Mutating a nanobody against a Porphyromonadaceae immunoglobulin domain-containing protein

The target is an immunoglobulin domain-containing protein from Porphyromonadaceae, possibly a single domain of it.

Target sequence: MKKKILLIMMLFITLSGNYKEEVKAASSLVFMETLSSTATSGPPEFSIPPKDITVKEGAVTTITTQITGTYPIKVAVYHDGEFINKAPWVTITTNQNIVAIVIKDTKVEHAGVYEIKALNDYGLTSATCKLTVTEN

Starting nanobody, numbered sequentially like the target: QVQLVESGGGLVQPGGSLRLSCAASGSISSFFAVGWYRQAPGEQRESVASMFKAGNVAYADSVKGRFTISRDNAKNTVALQMNSLKPEDTAVYYCHAENVVGDDFRNYWGQGTQVTVSS

A model of the two together, with the target as the first chain:
């Protein structure tokens, strides 16, 4: 039922000729409904692991990842082994199965290895990526 | 706040058996994960066997069918029965427990117990 509704919305958007912007919105809707309408059961898994990123000093850093599994999924983030979920220089947000790590004013000391650990009642897993900061 | 103490390690011949036990100083029945890790010299620590809050268990591929994890919530213990031991199982074995309190992840580790499989 939800897949049929999402398919109808994508077809309608294509017929209206606003393809590029509506494809982005439809992709979000397909993504949400696919995840909502399919029981993702079991331990956490990184369906889209975090990727290495290079940013300039002072820029905004955004590290994103996608995690599937039985809700609720608890997420811990580490920077070079230090737990940072409550650090004042980073904001960690979750929207459905997307985790975003945001550093609004990236400094050279924020460079390093970021580990994202996810756990639920069924298991735990982690993934890492490197942040490289180029000086101005 | 929870202390973990391992026992049952030792020297055993290939094909032998050992039973490791981990005693917890408090209740671990509601923890998200309890289990065993091992580390051989020069290697990274690896998960061996884990029991999760839902009651399901996971084993490393190298130990499936040979090792069995169990827990006794009344005694606050976690055990690892290790059968058909191989020289490759030689390592320090660590009891591990993980919980989440609010937004804080809490990891607890024992001191480790040596298992040596050698003829």
């Amino acid at each position: 039922m939800k897949k049929k509704i999402l398919l109808i919305m994508m077809l309608f958007i294509t017929l209206s000729g606003n393809y590029k912007e509506e494809v982005k919105a439809a992709s979000s809707l397909v993504f949400m409904e696919t995840l909502s309408s399919t029981a993702t059961s079991g331990p956490p898994e990184f369906s889209i692991p975090p990727k290495d990123i290079t940013v300039k000093e002072g820029a905004v850093t955004t590290i994103t990842t996608q995690i599937t599994g039985t809700y609720p999924i608890k997420v811990a983030v580490y920077h070079d082994g230090e737990f940072i979920n409550k650090a004042p220089w980073v904001t960690i947000t979750t929207n459905q199965n997307i985790v975003a790590i945001v550093i609004k004013d990236t400094k050279v000391e924020h460079a390093g290895v970021y580990e994202i650990k996810a756990l639920n009642d069924y298991g735990l897993t982690s993934a890492t990526c490197k942040l490289t900061v180029t000086e101005n | 706040q929870v202390q973990l103490v391992e026992s049952g390690g030792g020297l055993v011949q290939p094909g032998g058996s050992l039973r490791l036990s981990c005693a917890a100083s408090g209740s671990i029945s509601s923890f998200f994960a309890v289990g065993w890790y091992r580390q051989a010299p020069g290697e990274q620590r690896e998960s061996v066997a884990s029991m999760f809050k839902a009651g399901n268990v996971a084993y490393a591929d190298s130990v499936k069918g040979r090792f069995t994890i169990s827990r006794d919530n009344a005694k606050n213990t976690v055990a690892l029965q290790m059968n058909s031991l191989k020289p490759e199982d030689t390592a320090v074995y660590y009891c591990h427990a993980e919980n989440v309190v609010g937004d804080d992840f809490r990891n607890y580790w024992g001191q480790g117990t040596q298992v040596t499989v050698s003829s």

Every structure and binding outcome here comes from computation rather than experiment.

The F52W+N56W mutant has a far lower predicted affinity than its parent, the starting nanobody. In the parent's CDR2, Phe52 rests against the target's Tyr122, Gly123 and Leu124, while Asn56 touches Tyr122 and hydrogen-bonds to its backbone. The mutant has no reliable pose, so crowding by the two tryptophans is only a guess.

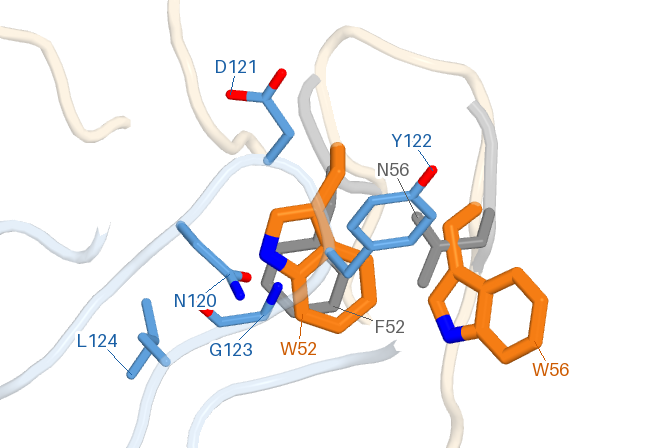
F52W+N56W overlaid on the parent's pose near target residues Asn120 to Leu124, with old side chains gray, new ones orange and the target's blue. Throughout, dashed lines are the polar contacts of just the one model drawn; the text counts only contacts that most of the models share.

Under F32I+F105Y, the interface is expected to become weaker. The parent's Phe32, in CDR1, meets the target's Lys74, Leu119 and Asn120, and Phe105, in CDR3, lies across target strand residues Lys74, Val75, Ala76, Lys117 and Leu119. The mutant docks differently: Ile32 loses Lys74, and Tyr105 trades the stretch from Lys74 to Ala76 for the target's Leu29. A smaller side chain at 32 or an added hydroxyl at 105 could be responsible.

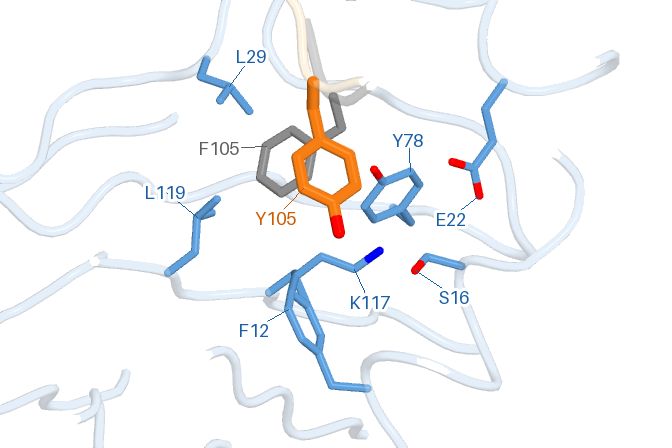
F105Y, with the parent overlaid on the new pose, among target residues including Leu29, Tyr78, Lys117 and Leu119.

Versus the parent, K53H+D104W is predicted to bind far worse. Lys53 of CDR2 lies against the target's Asp121, their backbones hydrogen-bonded, whereas Asp104 of CDR3 only grazes the target's Phe83 and Lys86. The mutations replace charged side chains near opposite charges with largely neutral rings, which may be costly, but no dependable pose emerges to show it.

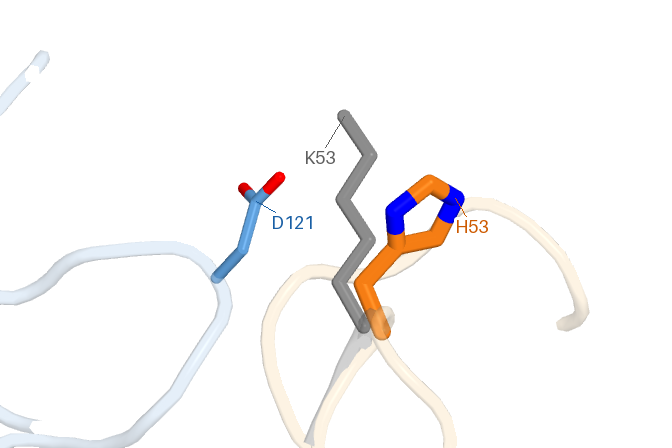
K53H overlaid on the parent's pose beside the target's Asp121.

For F52Y+N56V, the computed effect on binding is unfavorable. Tyr52 keeps the contacts of phenylalanine, and Val56 still touches the target's Tyr122 but has no side-chain group to hydrogen-bond with its backbone. Elsewhere, the nanobody's Phe105 loses the target's Lys117. These losses, or the new hydroxyl at 52, might account for the decline.

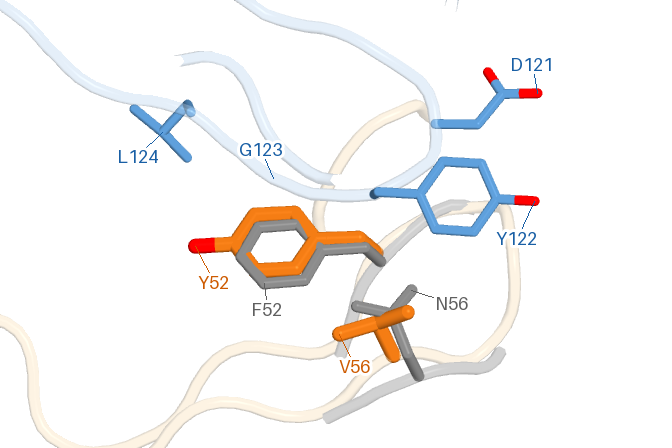
F52Y+N56V beside the target's Asp121, Tyr122, Gly123 and Leu124.

On this prediction, E98K+F105L would make binding weaker. The parent's Glu98, in CDR3, forms a salt bridge with the target's Lys117, so a lysine here could bring like charges together. Leucine at 105 also offers less surface than phenylalanine to the target's strands. Both explanations are tentative because the mutant's placement is uncertain.

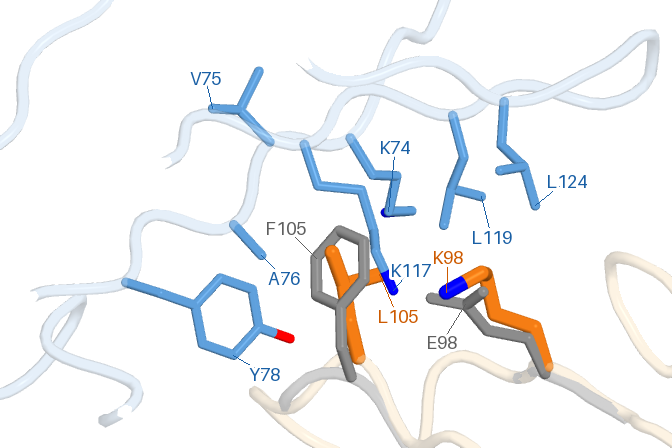
E98K+F105L overlaid on the parent's pose near the target's Lys74 to Ala76, Lys117 and Leu119.

The F32N+K53W mutant's modelled affinity is far lower than the parent's. A small polar amide replaces the nanobody ring that covers the target's Leu119, and a bulky indole replaces the positive charge beside the target's Asp121. Either could suit its surroundings poorly, although there is no trustworthy pose to inspect.

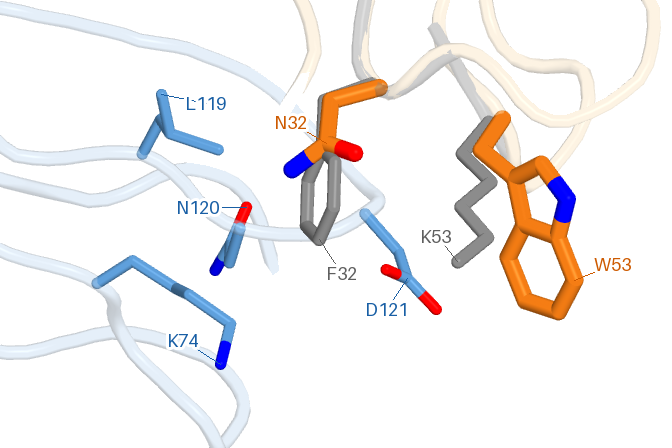
F32N+K53W overlaid on the parent's pose near the target's Lys74, Leu119, Asn120 and Asp121.

Under K53R+N56V, the predicted interface becomes neither stronger nor weaker. Arg53 keeps the backbone hydrogen bond to the target's Asp121 and adds a salt bridge with it, while Val56 again gives up the hydrogen bond to the target's Tyr122. Gain and loss may cancel, or both may be small. The starting nanobody remains the parent.

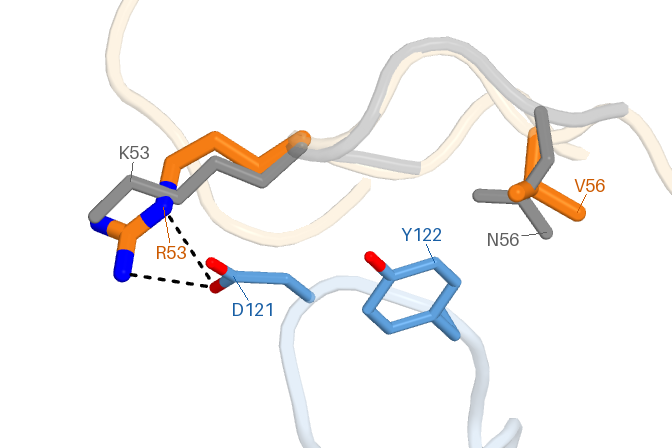
K53R+N56V beside the target's Asp121 and Tyr122.

Versus the parent, K53R+D103E is computed to bind better. Arg53 again pairs with the target's Asp121, its long side chain and broad guanidinium group being well suited to a carboxylate. In CDR3, Glu103 only brushes the target's Phe83 and Lys86, as aspartate did. The salt bridge is the visible gain, but the two mutations are not separated. Both are carried into the new parent.

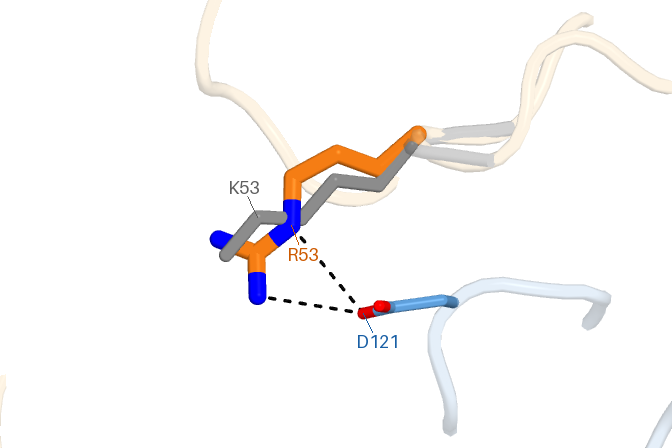
K53R beside the target's Asp121.

For F52H+R53Y, the predicted effect is strongly unfavorable. Histidine puts a smaller, more polar ring where the nanobody meets the target's Tyr122 to Leu124, and tyrosine cannot form the salt bridge to the target's Asp121. No convincing pose is found. Every ring tried at 53 has now fared badly, though always alongside another mutation.

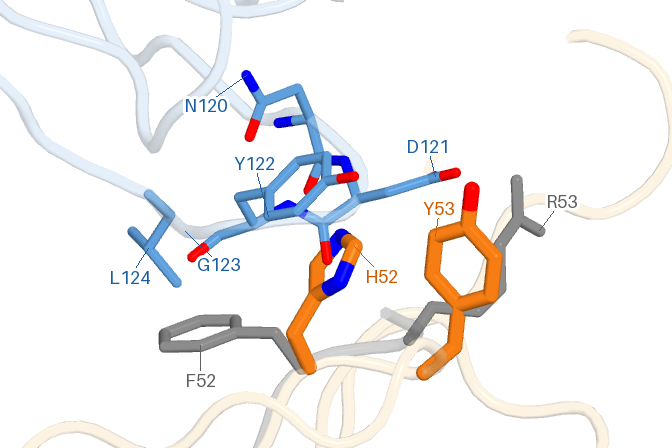
F52H+R53Y overlaid on the parent's pose near target residues Asn120 to Leu124.

According to the prediction, F32Y+G102D would make binding much stronger. Tyr32 preserves the aromatic contacts with the target's Lys74, Leu119 and Asn120. In CDR3, Gly102 scarcely reached the target's Lys74, but Asp102 forms a salt bridge with its Lys86. The nanobody's Glu103 now meets the target's Phe83 and hydrogen-bonds to Asn85, and its Val100 gains the target's Leu119. Meanwhile, Glu98 of the nanobody loses both that leucine and its salt bridge to Lys117. A resettling of CDR3 may underlie the gain, though Tyr32 could also contribute. This mutant becomes the parent.

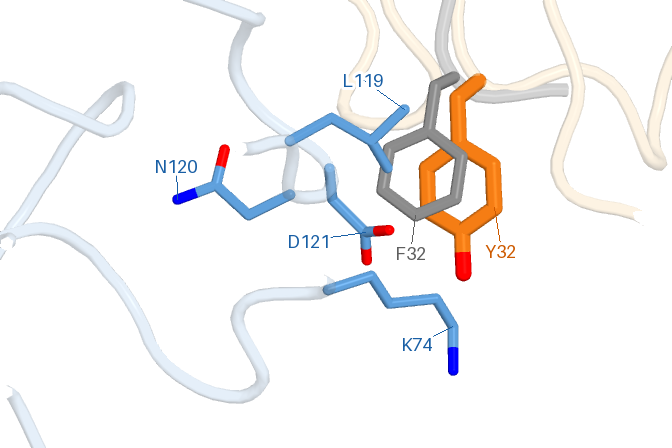
F32Y, with the parent overlaid on the new pose, near the target's Lys74, Leu119, Asn120 and Asp121.

The N56V+E98L mutant's expected affinity is higher than the parent's. Glu98, now without its salt bridge, was resting on the target's Leu124; Leu98 instead meets the target's Leu119. The nanobody's Phe52 also gains Leu119, while its Val100 loses that residue and Lys74. Val56 keeps contact with the target's Tyr122 without the hydrogen bond. Replacing an unpaired charge with a nonpolar side chain among leucines plausibly helps, especially as neither earlier N56V mutant improved. Both mutations pass to the new parent.

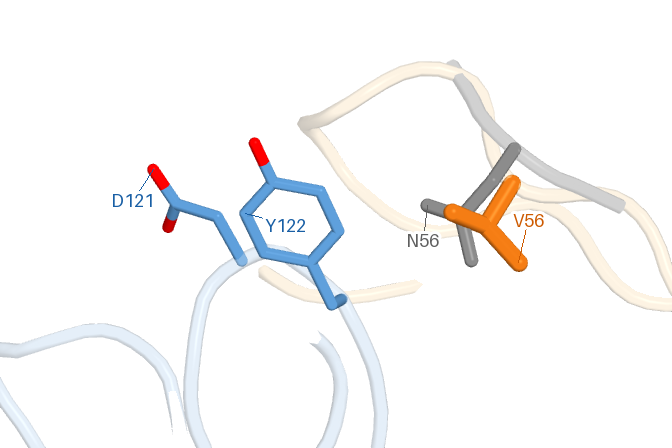
N56V beside the target's Asp121 and Tyr122.

Under F52L+D102E, the modelled interface becomes weaker. Leu52 retains the target's Tyr122 and Gly123 but not Leu119 or Leu124, and the neighboring Arg53 loses its backbone hydrogen bond to the target's Asp121. In this parent Asp102 only skims the target's Phe83 and Lys86, and Glu102 does the same. The branched leucine may disturb the seating of CDR2.

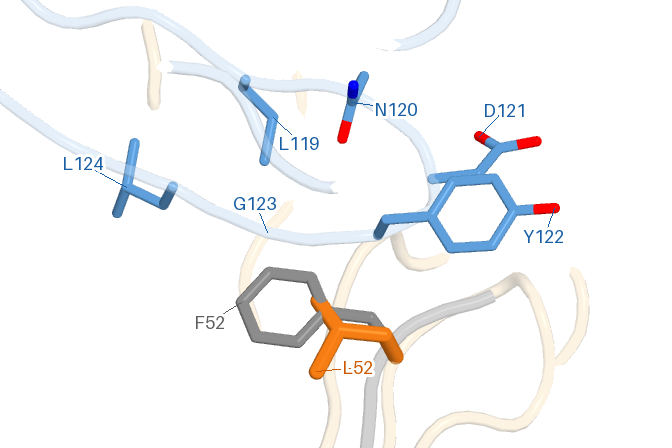
F52L beside target residues Leu119 to Leu124.

Versus the parent, F52M+R106I is predicted to bind about equally well. The pose shifts, and Met52 touches the target's Tyr122 and Gly123 while losing Leu119 and Leu124. Position 106, in CDR3, makes no lasting contact with either side chain. Since Leu52 lost the same contacts, their loss alone seems not to explain that mutant's decline. The parent is kept.

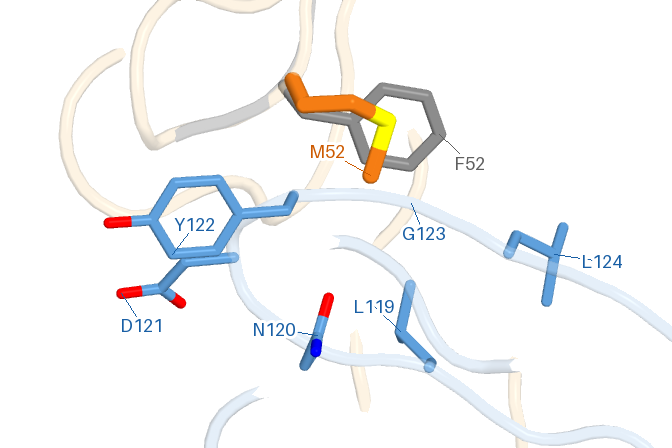
F52M beside target residues Leu119 to Leu124.

For A54H+D104W, the computed effect is strongly unfavorable. Ala54 of CDR2 fits against the target's Asp121 and Tyr122, with a backbone-to-backbone hydrogen bond to Asp121. His54 bonds to Asp121 differently and loses Tyr122. Trp104 stays on the target's Phe83 but lacks the hydrogen bond that Asp104 now makes to the target's Tyr78. The nanobody's Glu103 also leaves the target's Phe83 and Lys86, and its Phe52 leaves Leu119, although Val100 regains Lys74. Added bulk appears to unsettle both loops, with neither mutation singled out.

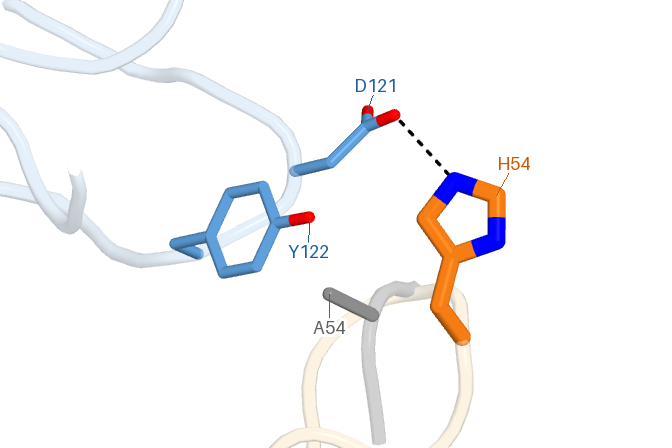
A54H beside the target's Asp121 and Tyr122.

On this prediction, F31I+F52M would make binding about the same. Position 31, in CDR1, has no persistent target contact before or after. Met52 exchanges the target's Leu119 and Leu124 for Asp121, keeping Tyr122 and Gly123, and the nanobody's Val100 picks up the target's Lys74. Flexible methionine apparently adapts to this surface, but the parent stays.

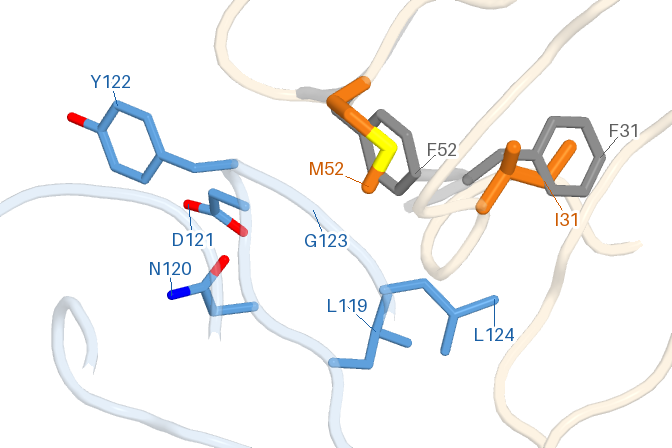
F31I+F52M, shown with target residues Leu119 to Leu124.

The I28T+F52M mutant's predicted affinity is essentially that of the parent. Neither Ile28 nor Thr28, in CDR1, engages the target steadily, and Met52 again holds only the target's Tyr122 and Gly123. With several different partner mutations, methionine at 52 thus looks tolerated without offering an advantage. Neither mutation is retained.

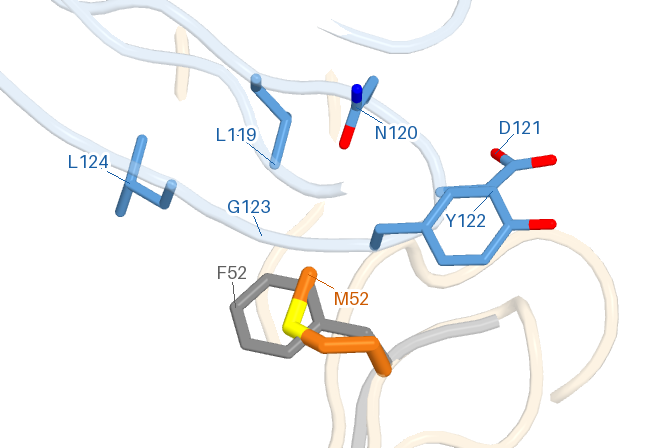
F52M next to target residues Leu119 to Leu124.

The best design carries F32Y+K53R+N56V+E98L+G102D+D103E. It is predicted to bind far better than the starting nanobody, with a confidently modelled interface.

Final sequence: QVQLVESGGGLVQPGGSLRLSCAASGSISSFYAVGWYRQAPGEQRESVASMFRAGVVAYADSVKGRFTISRDNAKNTVALQMNSLKPEDTAVYYCHALNVVDEDFRNYWGQGTQVTVSS

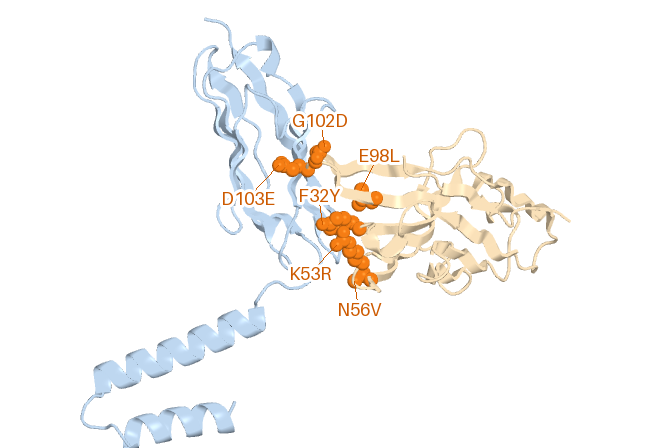
The final complex, with the target pale blue, the nanobody pale orange and side chains that differ from the start as orange spheres.

The predictions favor a nonpolar cover for the target's Leu119 and its neighboring strands, supplied by the nanobody's Tyr32, Phe52, Leu98 and Phe105. An aromatic ring is favored at 32, and phenylalanine at 105, where it reaches broadly across the strands and its backbone hydrogen-bonds to the target's Tyr78. Position 52 accepts phenylalanine or methionine. At the target's Asp121 and Tyr122 loop, the preferred nanobody residues are Arg53 for the salt bridge and a small Ala54, both making backbone hydrogen bonds to Asp121, with valine sufficient at 56. Toward the target's Tyr78, Phe83, Asn85 and Lys86, the predictions favor acidic residues at nanobody positions 102 to 104. Glu103 and Asp104 provide hydrogen bonds there, whereas the Asp102 salt bridge does not persist.

The predictions discourage rings at nanobody positions 53, 54, 56 and 104, lysine at 98, isoleucine or asparagine at 32, tyrosine or leucine at 105, and tryptophan, tyrosine, histidine or leucine at 52. Each was tried in a double mutant, so these cautions apply most firmly to the pairs. The mutations at 28, 31 and 106, which make no steady contact with the target, bring no evident benefit.